The surface this binder covers lies near the C-terminal end of a NusG-like N-terminal domain-containing protein from Prevotellaceae. A short helix and the loop leading into it present a cluster of proline and aromatic rings, and a neighbouring loop adds an isoleucine, a cysteine, a glycine and a lysine. The binder, a helical miniprotein of 86 residues, lays its first two helices across this patch.

Target sequence: MDALTNANKATSPITRCGLTPMAIPEAVNAQKGVSVEYAPDPDKRWYVLRASYGREILAEQLLIQSGVYAYVPKRYTYIEVKGRPKKVLQCLIANIVFAYLIPRQAMMFVRNNDPDEPSPAPQLSEFLSFYYNHFVEGENWRNPPLTIPEHEMLNFIRATCTNDENLLMLQGGDFHYKTDDEVEVICGQFKGVRGRVIRARGQQRVLVALTALNCLCATAYIPTPFLQKI

Starting binder sequence: MDMSNLSYDELKQDLGYMLNYAANTDDEDDKEFIKKQSKEVVKELEKKKNKKQEEDYQIFKKVVKELEDGVDPKEVYEKYKEAFKN

Predicted complex (target, then binder):
């Protein structure tokens, strides 16, 4: 057992996600009492699934209860209720749940009409569907289900799993690169995140991307001593 | 990363954040890393201070010395936190 494994025992005291969110029960209310461990599997893909009707959290719960590693990125935010701030947990990306699945499993969970292959979670099939990759090559190509490369997905999870209220979803023009160099965060709540250093909203941050979604996300402030050029 | 291009104010912000994080974490490897890196931040601050910044610099040196002497980062932060406010 290596030192990192020992440091990430069940009582991981400061990071809500450790190196990945797969071993962190109760990090999100929707996952209370149930967890699924992440283990790399060459037959699995990170699917981008659409949860209709704002049911991302419910989808995450039901997938996890079915033994699927699923992830909805979230951030704490504040809304005003009767003049007082109330801390709430808000999805970072509307209607999206990421799920680590074998292609056949993914087909079984999404909306399907095949009576011979019933869904293991019929409630999911009522509102869960694929997003598709619309940039297919050549003529006569079918649009495949949208997937995220594993390295991008794990990096994104490490960046967002803390639910830090200062996480940012960014569009072009919202930030400035500080350097061309790619860095790794080597200390703090974002340890293990890789990306380029930016300045956004007056603070130094690390930018991560899900390229298939044109999604840019930045960490909260990171001090320069926590960054290492790679 | 290389801190030589950071301004005095940027170095001060980094140090304050590092101390606050150390005060609130149970990760002993991170606390040890911050103790070591704080020394490097103070060395860079020394190169950039002016007369107006000398008083702050002396406080920051005390912060590092207390961490080196094994004082709980939570106690150090509470004692010196006003020096890190704008």

All the structures and binding outcomes here are computational estimates, and none has been measured. In each round, a script mutates the template, meaning the best design so far, and the variant is compared with it.

At the start, the binder's first helix sets D14, Y17, M18 and Y21 against the target stretch from Y221 to F226. Its second helix brings D30, F33, I34 and Q37 to the area spanning target I186, C187, P225 and F226. Binder D27 and D30 form salt bridges with target K191, and binder M1 pairs its backbone with that of target L227.

## Round 1: Y17→R/F33→L

The double mutation Y17→R/F33→L is predicted to bind more tightly than the starting design. On the first helix, Y17 lies against target Y221, P223 and F226, whereas arginine keeps only Y221. On the second, leucine retains the phenylalanine's contacts with target I186, C187 and F226 but lets go of P225. Binder D14, meanwhile, gains a hydrogen bond to target T224.

Removing bulky rings may let the helices settle better against the target, although the two mutations cannot be credited separately. Both go into the template.

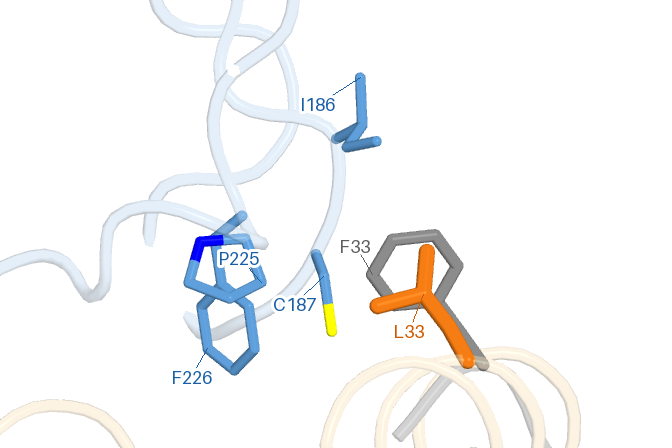
F33→L beside target I186, C187, P225 and F226, with the old side chain in gray, the new one in orange and the target's residues in blue. The close-ups each come from a single predicted structure, whose polar contacts are dashed; the text goes by what most predictions agree on, which may be fewer bonds.

## Round 2: Q58→E

With Q58→E alone, predicted binding becomes tighter. Position 58 is on the binder's third helix, and neither glutamine nor glutamate makes a lasting contact with the target. The added negative charge might act on the binder's own fold or through longer-range electrostatics, but the contacts do not explain the gain. E58 is carried forward.

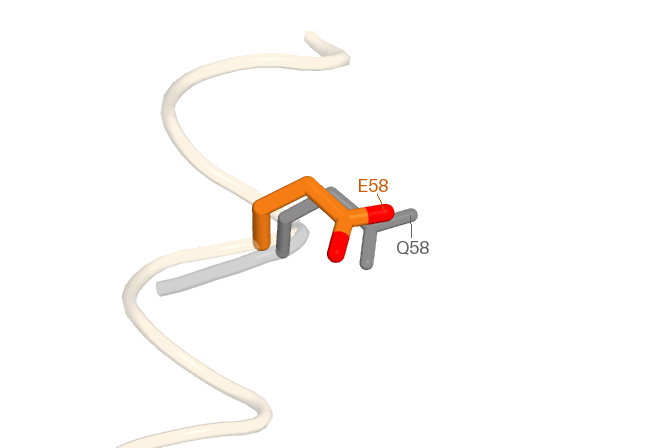
Q58→E on the binder, with no target residue near enough to be drawn.

## Round 3: D14→Q/D27→Y/D30→K

Together, D14→Q/D27→Y/D30→K give a variant that is predicted to bind far more weakly, and it cannot be placed reliably on the target. In the template, D14 hydrogen-bonds to target Y221 and T224, including the T224 backbone, while tucked against P223 and P225. Binder D27, in the loop between the first two helices, and D30, on the second helix, both pair with target K191. D30 also bonds to the backbone of target G188.

The mutations remove all these carboxylates and put a lysine where it could repel K191. Any of them might account for the loss, and the template stays as it is.

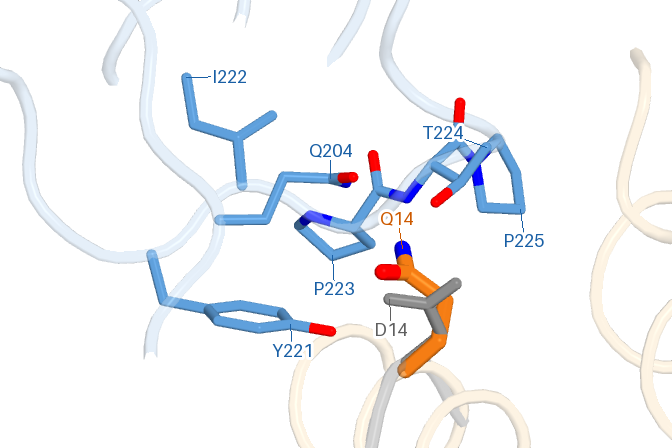
D14→Q, with the variant laid onto the template's pose, near target Y221, P223, T224 and P225.

## Round 4: R17→Q

R17→Q leaves predicted binding about the same. Glutamine rests against target Y221 as arginine does, and binder E10 picks up a salt bridge with target K178 without evident benefit. The positive charge at position 17 therefore seems dispensable, perhaps because the aliphatic stem of either side chain can cover the tyrosine ring. The template keeps R17.

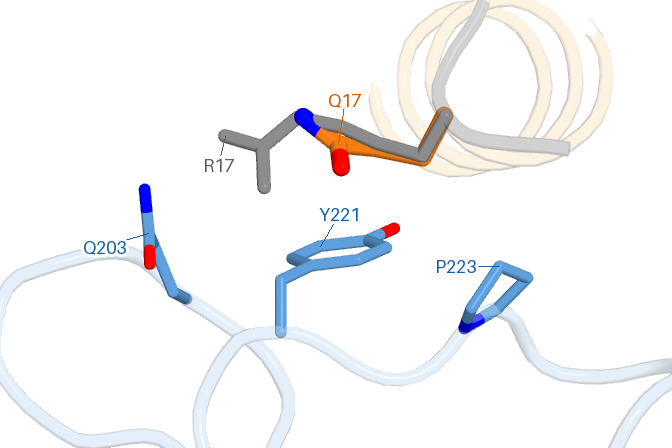
R17→Q alongside target Q203, Y221 and P223.

## Round 5: D14→E/L33→V

Much weaker binding is predicted for D14→E/L33→V, and no dependable bound arrangement emerges. Both mutations look conservative. Glutamate, however, carries its charge one methylene further out, which could spoil the hydrogen bonds from D14 to target Y221 and T224. Valine is shorter than leucine and less comfortable in a helix, so it may fall short of target I186, C187 and F226. This pair cannot tell us which matters more, and neither is kept.

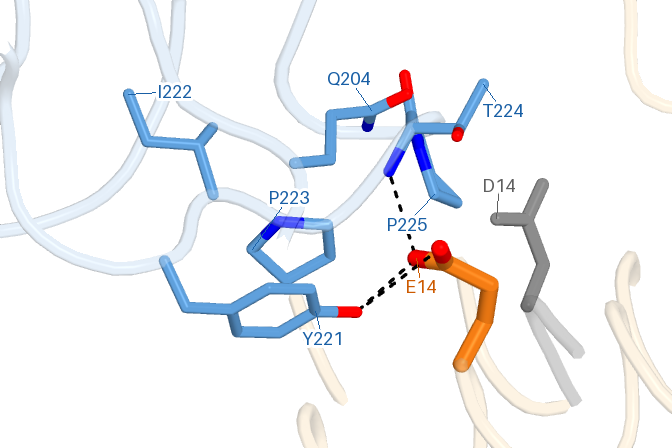
D14→E next to target Q204 and the stretch from Y221 to P225.

## Round 6: D2→N/R17→K/Y21→E

The combination D2→N/R17→K/Y21→E is predicted to bind about as tightly as the template. Position 2, in the binder's N-terminal tail, only grazes target T224 with either side chain. Lysine at 17 keeps target Y221 and also reaches P223. On the same helix, glutamate at 21 gives up the tyrosine's packing against target G188, stays on F226 and hydrogen-bonds to the backbone of Q189.

Binder M1 and Q13 also add contacts, with target T224 and Y221 respectively. The mutated positions appear tolerant, but the new contacts bring no net advantage and the template is unchanged.

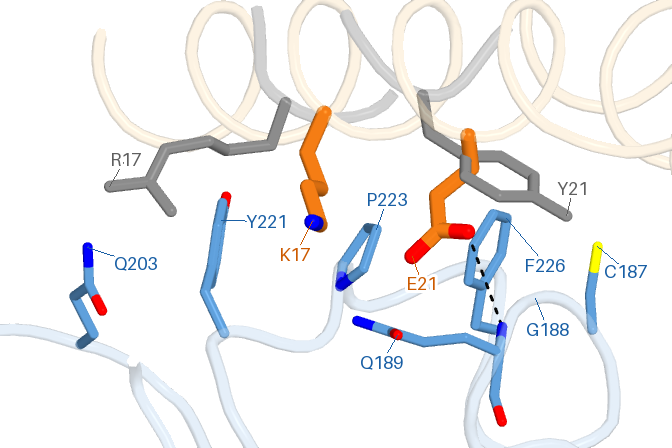
Y21→E and R17→K among target G188, Q189, Y221, P223 and F226.

## Round 7: M18→V

The single mutation M18→V weakens predicted binding sharply, leaving no convincing model of the complex. From the first helix, methionine reaches target P223, P225 and F226, and its long, flexible side chain is well suited to fitting among such rings. Valine is hydrophobic too, but short and branched at the β-carbon. It probably cannot fill the same space, and it may also destabilize the helix. M18 stays.

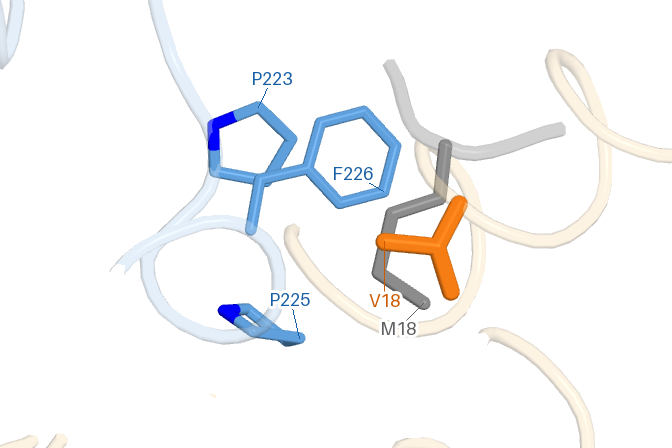
M18→V facing target P223, P225 and F226.

## Round 8: M3→R

For M3→R, the prediction is essentially unchanged. Methionine in the binder's tail leans on target P225, which arginine only brushes. Binder M1 loses its backbone hydrogen bond to target L227 and gains contact with T224, while binder E10 finds target K178. The tail seems able to trade one set of contacts for another at little cost. The mutation is not adopted.

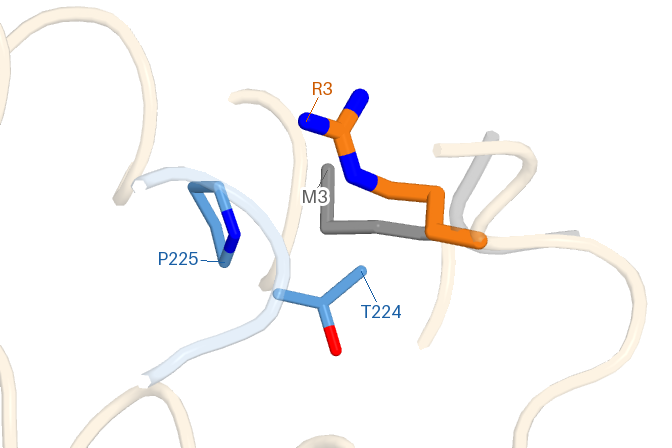
M3→R near target T224 and P225.

## Round 9: I34→L/V41→A

A binder carrying I34→L/V41→A is predicted to bind far more weakly and has no trustworthy docked position. Both sites are on the second helix. In the template, I34 sits against target C187 and F226, while V41 is only just within reach of P225.

Leucine has the volume of isoleucine but branches further out, so a poorer fit against F226 is a plausible cause. Alanine at 41 could also loosen the binder's own packing, and nothing here separates the two effects. Both mutations are discarded.

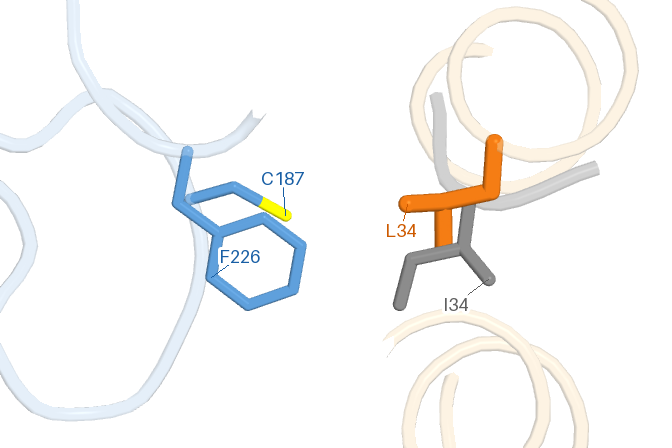
I34→L beside target C187 and F226.

## Round 10: E10→D/D30→R

Predicted binding falls steeply with E10→D/D30→R, and the binder is modelled on a different part of the target. In the template, E10 on the first helix pairs with target R199, and D30 engages C187, the G188 backbone and K191. In the variant, D10 meets target R50, S52 and R111, while R30 lies against target F135.

These new contacts reflect the relocation and do not make up for it. Reversing the charge opposite K191 is a likely reason for leaving the original site, though the shorter acid at 10 may contribute. The template is retained.

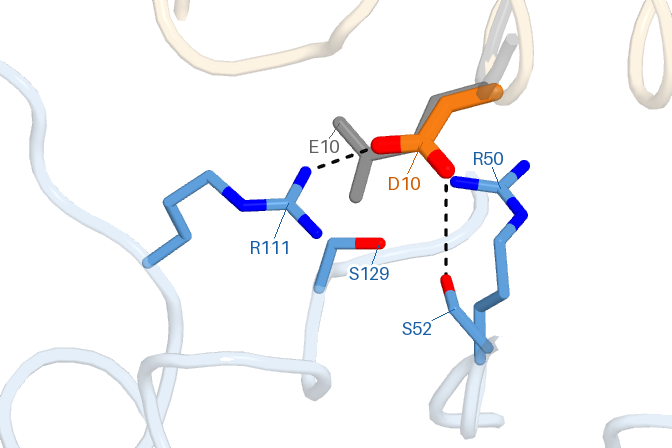
E10→D, with the old binder laid onto the new pose, among target R50, S52, R111 and S129.

## Round 11: Q13→L/D14→T

Q13→L/D14→T is predicted to bind more weakly than the template. On the first helix, leucine at 13 packs against target Y221 much as glutamine does. Threonine at 14 keeps only the contact with target P225, losing P223 and the hydrogen bonds to Y221 and T224. Binder L6 also leaves T224 as binder M3 moves onto it.

The contacts point to position 14 as the likelier cause, since a threonine hydroxyl is a poor stand-in for a carboxylate accepting hydrogen bonds from several directions. Neither mutation goes forward.

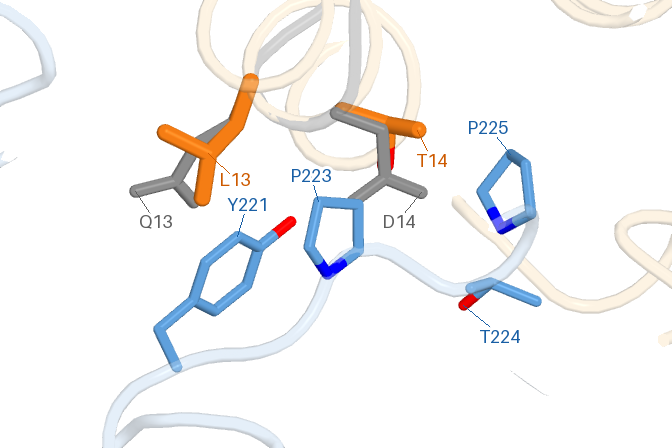
D14→T and Q13→L, with the old binder laid onto the new pose, beside target Y221, P223, T224 and P225.

## Round 12: M3→I/Y21→A/Q37→L

Tighter binding is predicted for M3→I/Y21→A/Q37→L. Isoleucine at 3 preserves the tail's contact with target P225. Alanine at 21 no longer reaches target G188 but still touches F226. On the second helix, leucine at 37 covers both target P225 and F226, where glutamine meets only P225.

Replacing a polar amide with hydrocarbon beside these rings is an attractive explanation, though no mutation is tested alone. The gain comes even as binder E10 loses its salt bridge to target R199, Q13 leaves target Y221, and D14 gives up a hydrogen bond to target T224 while keeping the one to its backbone. All three mutations enter the template.

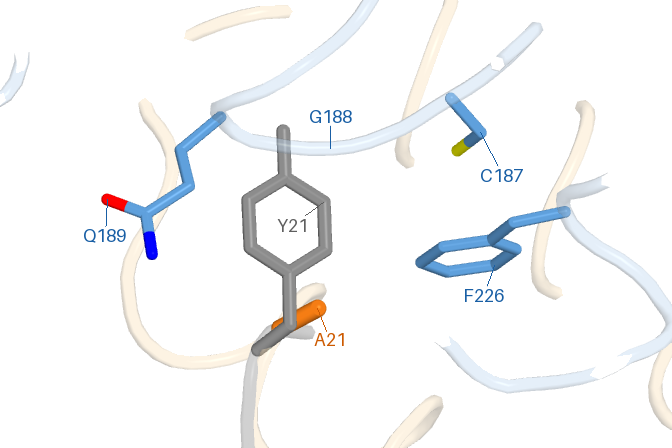
Y21→A opposite target C187, G188, Q189 and F226.

## Round 13: R17→Y/L37→A/Y77→W

R17→Y/L37→A/Y77→W makes no appreciable difference to predicted binding. The restored tyrosine at 17 lies against target Y221 and adds a hydrogen bond to Q203, while alanine at 37 keeps target P225 but loses F226. Position 77, on the binder's fourth helix, has no persistent target contact before or after.

Elsewhere, binder M1 and I3 gain contacts with target T224, and Q13 returns to target Y221. Gains and losses may cancel, or each may simply be small. The template does not change.

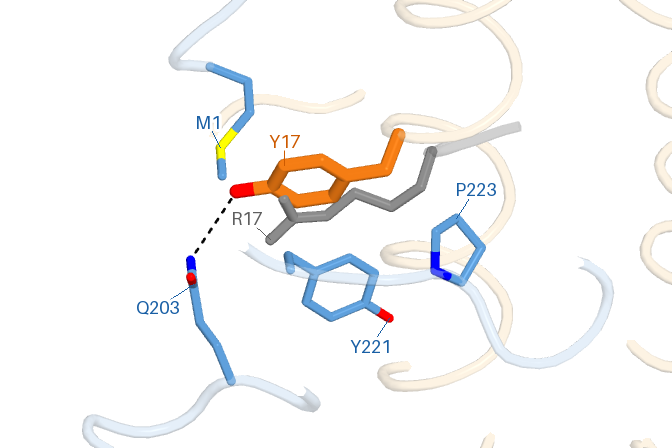
R17→Y with target Q203, Y221 and P223.

## Round 14: D30→W/L33→W

With D30→W/L33→W, the design is predicted to bind much more weakly. Tryptophan at 30 lies against target I186, C187 and K191, but the aspartate's salt bridge and its hydrogen bond to the G188 backbone are gone. Tryptophan at 33 touches target C187 and F226, where leucine in the current template touches I186 and C187.

The binder shifts, gaining contacts along its first helix with target K178 and Y221 while binder D27 also parts from K191. The large rings probably crowd this loop, and their packing seems a poor exchange for the polar interactions. Both mutations are dropped.

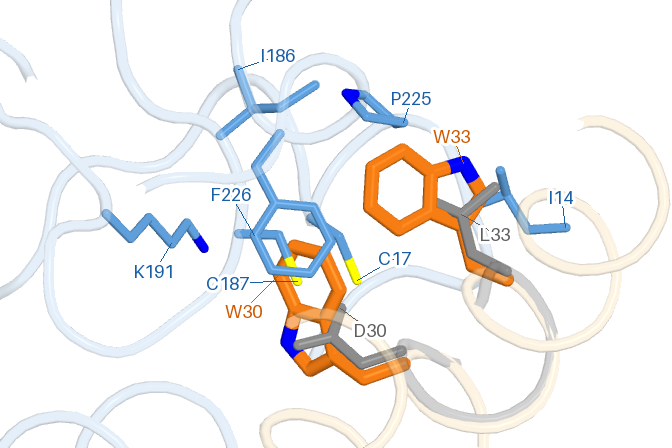
D30→W and L33→W, with the old binder laid onto the new pose, around target I186, C187, K191 and F226.

## Round 15: D14→N/L37→A

The pair D14→N/L37→A brings a large drop in predicted binding. Asparagine reproduces the aspartate's hydrogen bonds to target Y221 and the T224 backbone, along with its packing against P223 and P225. Alanine at 37 again loses target F226, and binder I3 gains target T224, so the contacts alone hardly explain the size of the loss.

L37→A is tolerated in round 13, albeit with different partners, which casts suspicion on D14→N. Target T224 begins a helix, where exposed backbone amides generally favor a negative charge, and a neutral side chain may bond less strongly in the same place. The template keeps D14 and L37.

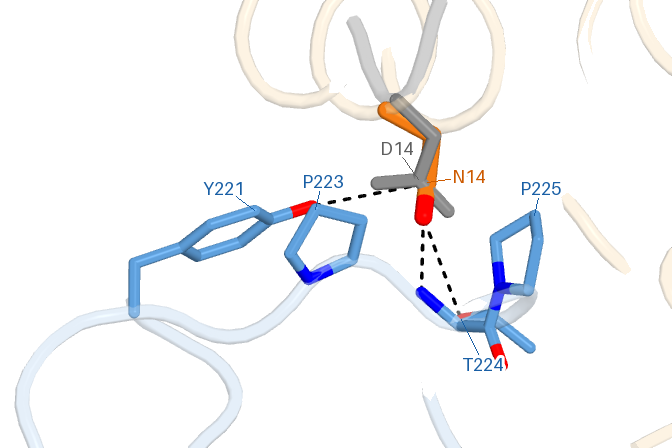
D14→N against target Y221, P223, T224 and P225.

## Round 16: M18→I

M18→I is predicted to bind more weakly. Isoleucine still touches target P223, P225 and F226, and binder R17 gains P223, but the second helix loses ground. There, D30 no longer bonds to the backbone of target G188, and I34 comes away from F226. As with valine, a β-branched side chain seems to fit less well than methionine, here perhaps altering how the neighbouring helix sits. M18 is retained.

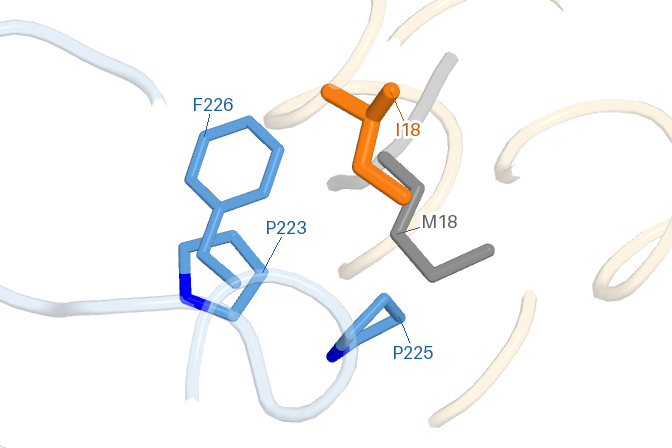
M18→I beside target P223, P225 and F226.

## The resulting design and what the target favors

The best design is the template from round 12, which carries M3→I/Y17→R/Y21→A/F33→L/Q37→L/Q58→E. It is predicted to bind far more tightly than the starting design, and its interface is modelled with confidence.

Final binder sequence: MDISNLSYDELKQDLGRMLNAAANTDDEDDKELIKKLSKEVVKELEKKKNKKQEEDYEIFKKVVKELEDGVDPKEVYEKYKEAFKN

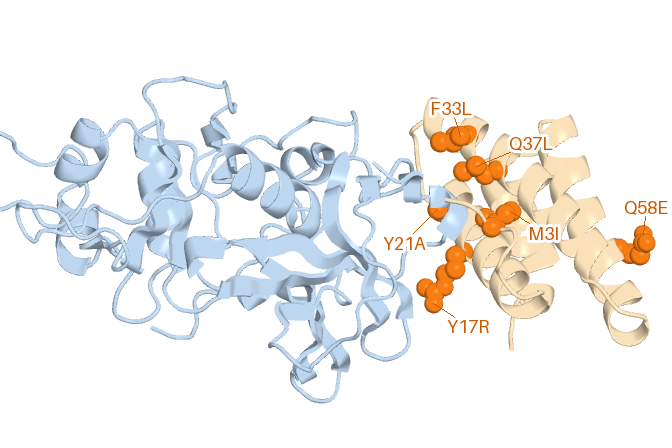
The whole final complex, with the target in pale blue, the binder in pale orange and the side chains that differ from the start as orange spheres.

The predictions favor a binder that surrounds target P223, P225 and F226, and the adjacent I186 and C187, with medium-sized hydrophobic side chains. Methionine at binder position 18 has the clearest support, since valine and isoleucine each weaken predicted binding on their own. L33, I34 and L37 complete this surface, although the evidence for them comes from combined mutations.

Aspartates are favored on either side of that patch: D14 for target Y221 and the T224 backbone, D27 for target K191, and D30 for both K191 and the G188 backbone. Every variant that replaces one of them is predicted to bind more weakly, even with glutamate or asparagine at 14, though always alongside other mutations. Binder positions 2, 3, 17 and 21 are more permissive, and glutamate at 58 is favored without any steady contact.

What the predictions argue against is β-branching at 18, changing the length or charge of D14, and placing positive or bulky residues at 30. They also suggest caution over valine or tryptophan at 33 and leucine at 34, where shape appears to matter as much as hydrophobicity.